The target is a DUF1883 domain-containing protein from Morganellaceae.

Target sequence: MPSVSHVLTREYLESETTLSITCSHQTNVLVMDDENYAAFKNDEPYDWIGGFSSVFPVRITVSTPGYWNIVFSLPDTLSSSEFDYVINKR

Starting minibinder sequence: VTVTVEWFASDVPGFASHRLTIDGRLRGQEVNNMPEDIRRRLRELLRDLVPLDEERGRATLELSEDDAEALRYEYHRRIMRFLRSL

The predicted pose of the binder on its target:
């Protein structure tokens, strides 16, 4: 079984920052704080912003300043080396 | 505790289509990048959980802490199961 289940980037974001995200493949794009990312990794319930995207760019706005985890949940058939993304902040 | 569920009209790609807030804390938000038939299925999935009127776009409930937590778990569970099926 492939061991890769997601691609992660962690960004400090100011309040009301809008992320404009474009991906090479349709995917689940999830934005969450550190506490919820720990829950995500442990297969426990977590709070998130985002979801399945098949049309890009996807725009996700955070209302609270701080470090946010941007998680791209990949299908089992896709290697992280085959997945590309671009994130623009406003 | 105050529970707010919002449904947004999709006139901006990537904007939220559904949001759950409990006492001002965001518990989950779906973006508006889904095709219409997928958005309709998600709305139906959540319809009996919260009496959301599509024309109003918002429902606000006053629930006990236990009832709000139960709602949050069921909201999360339904959405995550649906998203995994796509």
């Amino acid at each position: 079984m492939p061991s890769v289940s997601h691609v992660l980037t962690r960004e400090y974001l100011e309040s009301e920052t809008t992320l404009s995200i474009t991906c090479s493949h349709q995917t689940n794009v999830l934005v969450m704080d550190d506490e919820n990312y720990a829950a995500f990794k442990n297969d426990e319930p977590y709070d998130w912003i985002g979801g399945f995207s098949s049309v890009f760019p996807v725009r996700i706005t955070v209302s609270t300043p701080g470090y946010w985890n941007i998680v791209f949940s990949l299908p089992d058939t896709l290697s992280s080396s085959e997945f590309d993304y671009v994130i623009n902040k406003r | 505790v105050t529970v707010t569920v919002e449904w947004f009209a999709s006139d901006v790609p990537g904007f939220a289509s559904h949001r759950l807030t409990i006492d001002g804390r965001l518990r989950g938000q779906e973006v508006n990048n889904m095709p219409e038939d997928i958005r309709r299925r998600l709305r139906e999935l959540l319809r009996d959980l919260v009496p959301l009127d599509e024309e109003r776009g918002r429902a606000t409930l006053e629930l006990s802490e236990d009832d709000a937590e139960a709602l949050r778990y069921e909201y999360h569970r339904r959405i995550m199961r649906f998203l995994r099926s796509l």

The structures and binding effects described here, however plausible, are computed predictions and have not been measured.

The first step makes the substitution P35E in a binder loop, where the proline only grazes target S54. The predicted effect on binding is negligible, and the starting design remains the parent, the design on which the next step builds. The glutamate finds no lasting partner. The binder shifts, gaining contacts with target S54 and V55 but losing others with G50 and W48, changes that may offset one another.

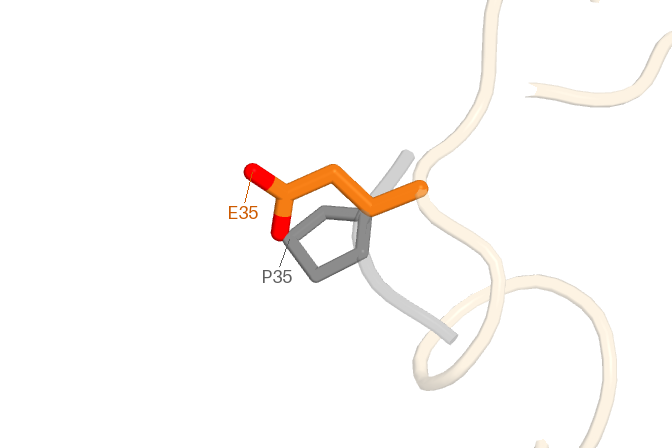
P35E, with the old binder overlaid on the new pose and no target residue near enough to draw; close-ups show old side chains in gray, new ones in orange and target residues in blue. The close-ups each come from a single predicted structure, whose polar contacts are dashed; a bond that most other predictions lack is treated as absent in the text.

N33Q lengthens a loop residue that rests against target S53 and V58. The modelled complex is about as stable as before, and the parent stays. The glutamine lies against target V55 instead, so the longer amide appears merely to exchange one modest contact for another.

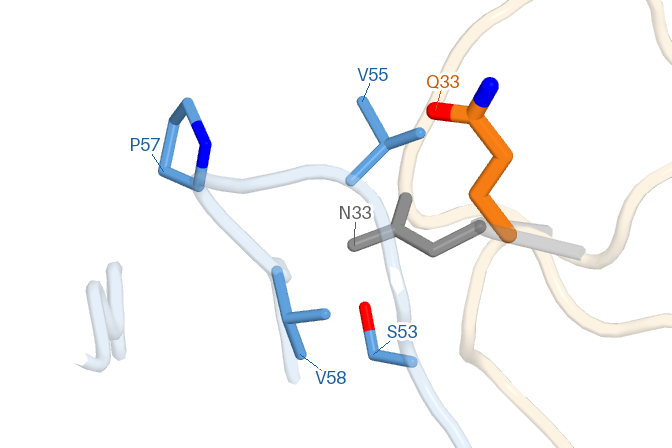
N33Q with target S53, V55, P57 and V58.

M34I replaces the adjacent methionine, which brushes target F52. Per the model, recognition of the target is probably unchanged, and the substitution is not kept. Isoleucine sits more fully against F52, and binder E30 and N32 form backbone hydrogen bonds with that residue. The shifted pose, however, gives up contacts with target G50 and W48, which may cancel the gain.

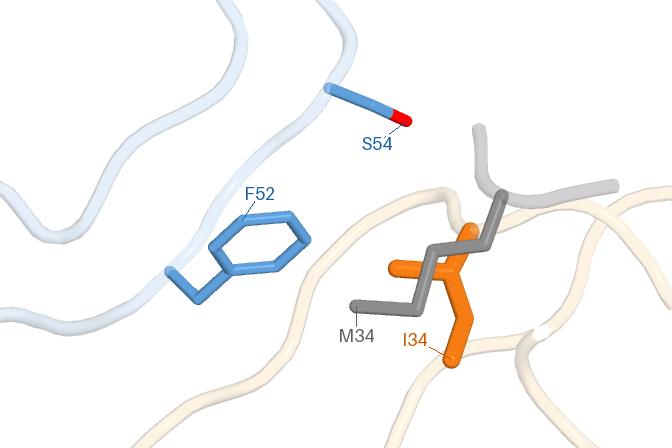
M34I beside target F52 and S54, with the old binder overlaid on the new pose.

N33G removes the side chain that meets target S53 and V58. Predicted binding improves, and this variant becomes the parent. The glycine itself only skims target F52, but binder N32 now hydrogen-bonds to target S53, and binder R27 pairs its backbone with target W48. Since glutamine made no difference here, the benefit plausibly comes from the room or backbone freedom that glycine gives its neighbors.

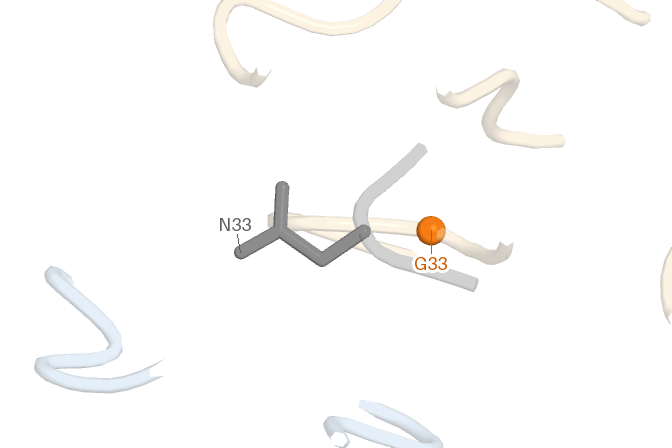
N33G, with the old binder overlaid on the new pose and no target residue near enough to draw.

F15Y adds a hydroxyl to a loop phenylalanine that lies against target V55. Judged against the parent, the variant's predicted hold is looser, and it is discarded. Tyrosine makes only glancing contact with target S54 and V55, and despite new contacts around target F52, the binder loses the touch of its L26 on target I49 and a salt bridge to target D47. A polar ring tip may be ill suited to the nonpolar valine.

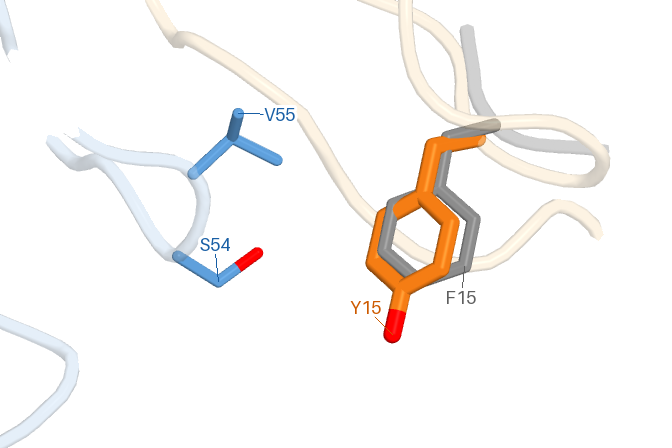
F15Y near target S54 and V55, with the old binder overlaid on the new pose.

L83E puts a charge on the binder's second helix, where leucine contacts target N28 and F52. Computed affinity rises, and the substitution is carried forward. The glutamate hydrogen-bonds to target Y46 as the pose shifts, bringing binder Y75 against target W48 and binder N32 against target V55. The gain may owe as much to this reseating as to the new bond.

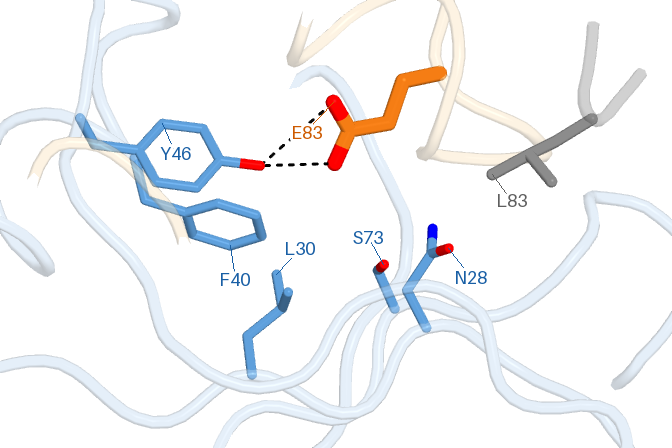
L83E among target N28, L30, F40, Y46 and S73, with the old binder overlaid on the new pose.

The next step combines A16L, E30N and E54P. Binder A16, in the second strand, and E54, in a loop, have no persistent target contact, while E30, in the third strand, lightly touches target W48, G50 and F52. The prediction is enhanced binding, and all three enter the parent. The leucine and proline also lack steady partners, and the asparagine adds only a faint contact with target G51. Removing a charge beside the target's backbone or stiffening the binder could help, but the contacts do not explain the gain, and this step cannot assign it to one substitution.

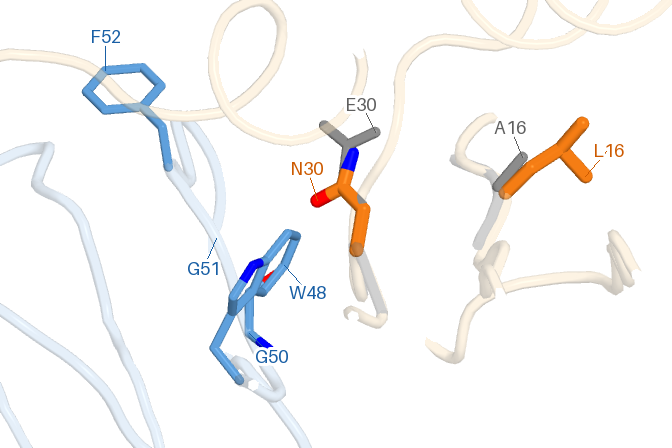
E30N and A16L, with target W48, G50, G51 and F52.

N30R, R72E and E83D are then made together. Binder N30 skirts target W48 and G50 to F52, while on the second helix R72 forms a salt bridge with target D47 and E83 hydrogen-bonds to target Y46. The complex is predicted to be greatly destabilized, and the parent is retained. The variant cannot be placed reliably on the target, so its contacts are unknown. Turning R72 into an acid opposite D47 is a likely liability, though the bulkier residue at 30 and the shorter one at 83 could also contribute.

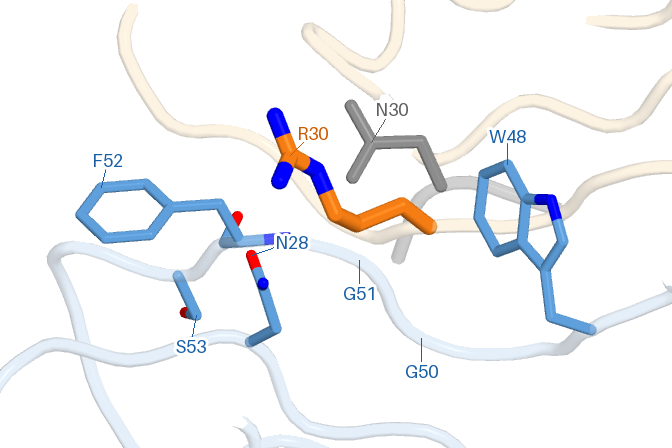
N30R with target N28, W48, G50, G51, F52 and S53, the variant overlaid on the earlier design's pose.

F15W, Q29R and R81Q form another combined step. Binder F15 touches target V55, and Q29 pairs its backbone with target W48 and G50 while resting on I49. Helical R81 lies against target F52 and makes a backbone hydrogen bond to target N28. Per the model, recognition is probably severely impaired, and none is kept. W15 and R29 preserve their predecessors' contacts, but Q81 retains only a slight touch on F52, and binder N32 loses its hydrogen bonds to target S53, V55 and P57. These losses may underlie the decline, although no single substitution can be blamed.

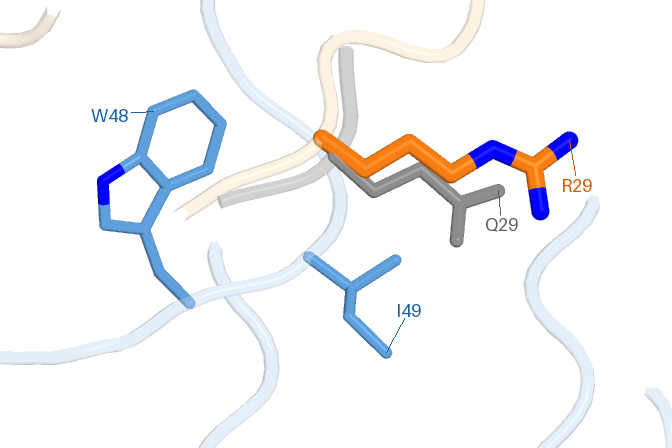
Q29R with target W48 and I49.

M80R changes a methionine of the second helix that, in the current parent, nestles among target N28, L30, W48 and G51. Modelled binding is improved, and the variant becomes the parent. The arginine has no stable target contact, and binder R81 lets go of target N28 and F52. Elsewhere, binder D11 gains a salt bridge with target R59, and binder Q29 and N30 gain hydrogen bonds to target W48. The effect thus seems indirect: a charged residue that leaves this largely nonpolar patch may let the helix and strand settle differently.

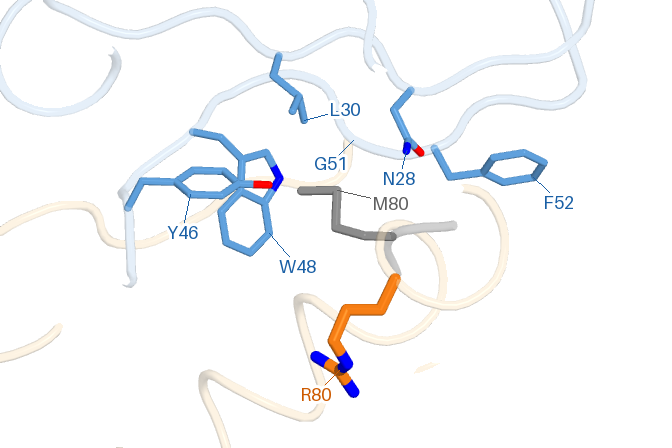
M80R with target N28, L30, Y46, W48, G51 and F52.

N30E restores the original glutamate where the asparagine now hydrogen-bonds to target W48. The predicted hold is looser than the parent's, so N30 stays. Glutamate touches the tryptophan without that bond, and although contacts form elsewhere, binder Q29 and Y75 also lose interactions with W48. In this background, a short neutral amide appears to fit better than a longer acid.

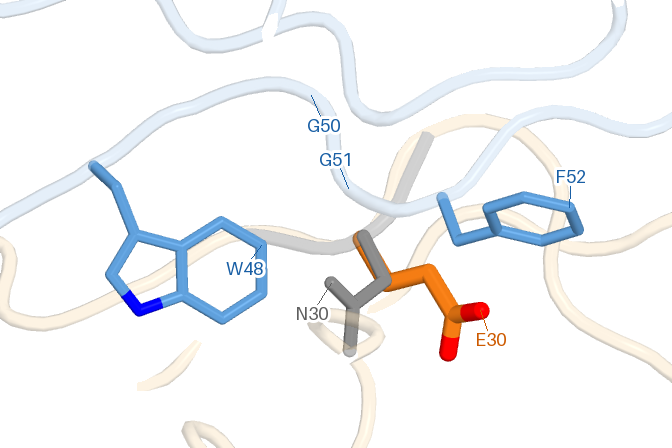
N30E with target W48, G50, G51 and F52.

N32V alters the loop asparagine that rests on target V55 and hydrogen-bonds to target S53 and to the backbone of V55 and P57. Computed affinity falls sharply, and the substitution is dropped. Valine only contacts target V58, and binder Q29 and N30 lose hydrogen bonds to target W48. An amide can both donate and accept hydrogen bonds, whereas a valine side chain can do neither, which probably leaves this target loop without its anchor.

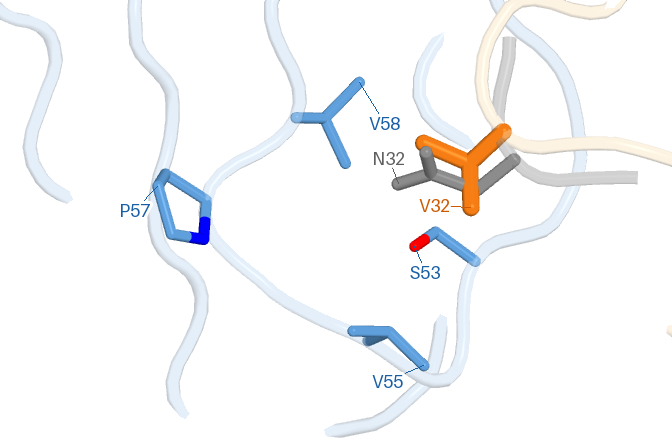
N32V with target S53, V55, P57 and V58.

V31L enlarges the preceding residue, which pairs its backbone with target G50 and fits against G50 and V58. The prediction is much weaker binding, and the parent stands. Leucine keeps the backbone bond but reaches target I60 in place of V58, while binder D11 and F15 lose target R59 and V55. The extra length seems to pry the neighboring binder loop away.

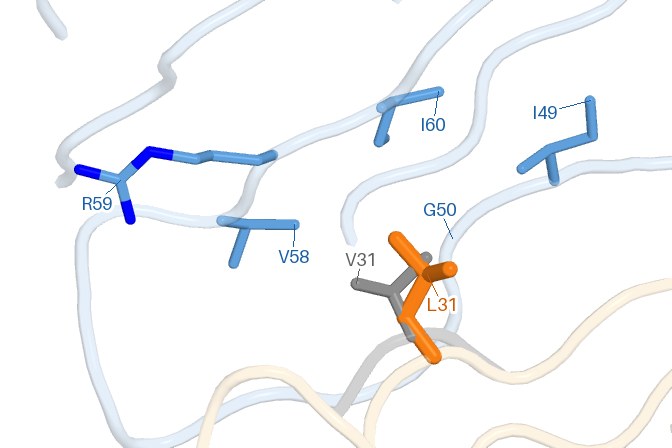
V31L with target I49, G50, V58, R59 and I60.

F15Y is tried again in the present parent, where the phenylalanine still lies against target V55. The modelled complex is destabilized, and F15 is retained. This time tyrosine keeps the contact, so the contacts offer no explanation. A cost of placing a hydroxyl near a nonpolar surface would fit both tyrosine variants.

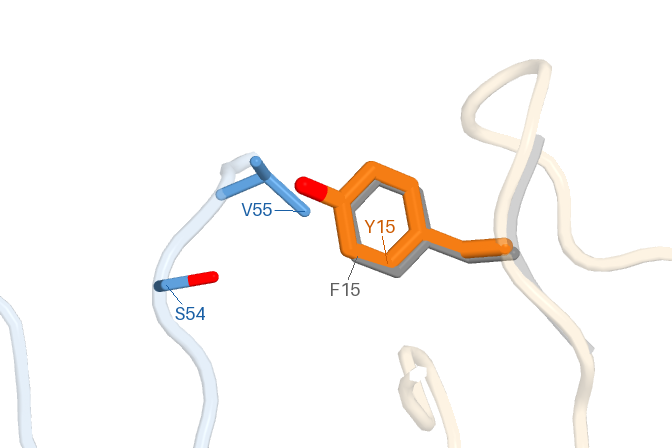
F15Y with target S54 and V55.

Q29M replaces the strand glutamine that lies on target I49 and bonds through its backbone to target W48 and G50. Per the model, recognition is probably greatly impaired, and the parent is unchanged. Methionine keeps all these contacts, yet hydrogen bonds vanish between binder N30 and target W48, binder N32 and target P57, and binder H76 and target Y46. The glutamine may help to position its surroundings, though its own contacts do not show how.

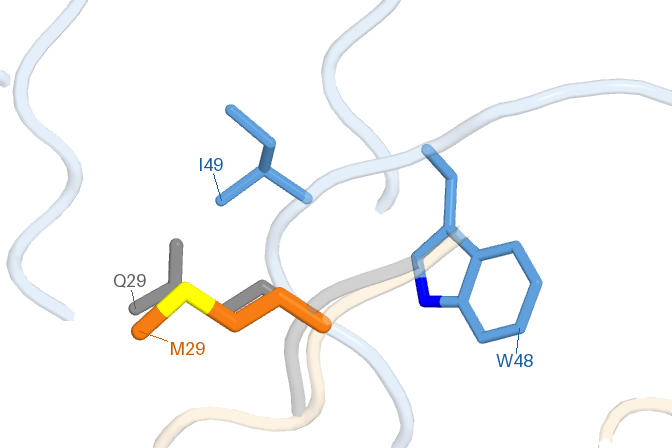
Q29M with target W48 and I49.

R27K exchanges one positive residue for another in the third strand, where arginine both lies against target D47 and forms a salt bridge with it. Predicted binding is impaired, and the arginine stays. Lysine keeps the salt bridge without the close packing, and binder N30 and F82 lose contacts with target W48 and N28, respectively. Charge alone appears insufficient, and the broad, flat guanidinium group may provide the better fit.

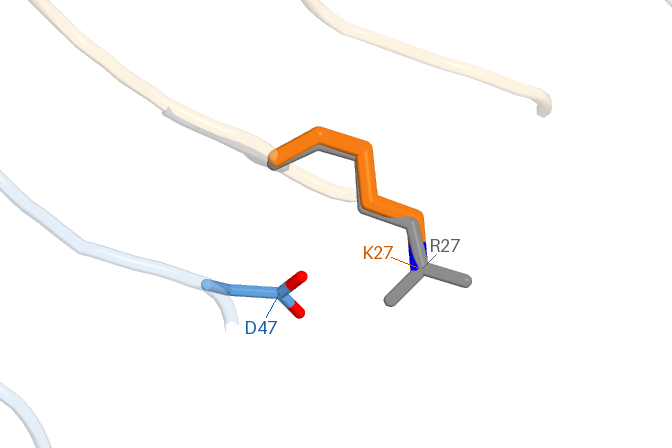
R27K with target D47.

V31Y, E83R and L86D are introduced together. Binder V31 sits against target G50 and V58, E83 now touches target V4 and hydrogen-bonds to S73, and the terminal L86 rests on target T77. Against the parent, the predicted hold is far looser, and all three are rejected. No dependable placement of the binder emerges. Crowding by tyrosine would agree with the V31L result, but the charge reversal at 83 and the acid at 86 cannot be excluded as causes.

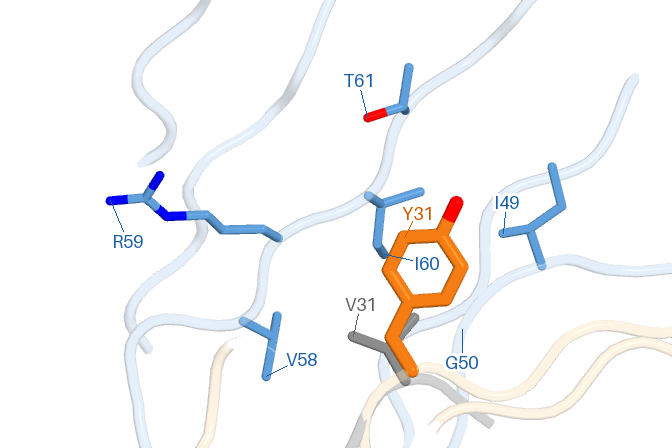
V31Y with target I49, G50, V58, R59, I60 and T61.

The best design overall is the parent established by M80R, which carries A16L, E30N, N33G, E54P, M80R and L83E. It is predicted to bind far better than the starting design, with a confidently modelled interface.

Final sequence: VTVTVEWFASDVPGFLSHRLTIDGRLRGQNVNGMPEDIRRRLRELLRDLVPLDPERGRATLELSEDDAEALRYEYHRRIRRFERSL

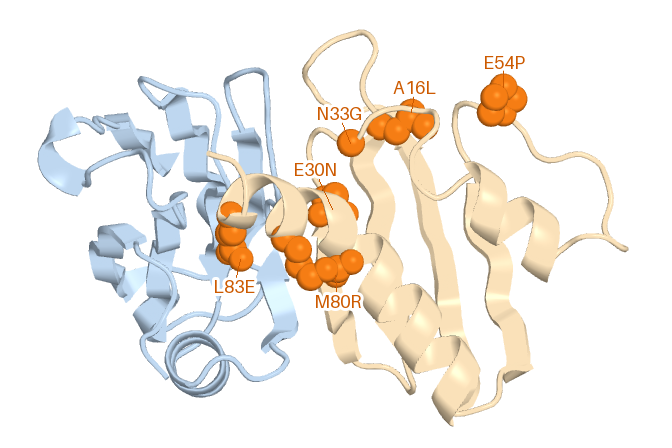
The final complex, with the target in pale blue, the binder in pale orange and side chains that differ from the start as orange spheres.

For this target, the predictions favor a binder whose third strand and following loop pair with the backbone at target W48 and G50. That segment does best with glutamine at 29, a short neutral amide at 30, a compact valine at 31, a hydrogen-bonding asparagine at 32 and glycine at 33. Binder R27 and R72 meet the negative charge of target D47, while binder D11 pairs with target R59 and phenylalanine at 15 covers target V55.

On the second helix, binder Y75 and H76 lie against target W48, I79 occupies the patch of target N28, L30, W48 and G51, and F82 contacts target F52 and P75, although none of these positions was varied. Arginine at 80 and glutamate at 83 are favored over the original nonpolar residues, perhaps because of how they seat the helix. The predictions argue against nonpolar replacements at 29 or 32, added bulk at 31, glutamate at 30, tyrosine at 15 and lysine at 27. Charge reversals at 72 and 83 also warrant caution, though they were tested only in combination with other substitutions.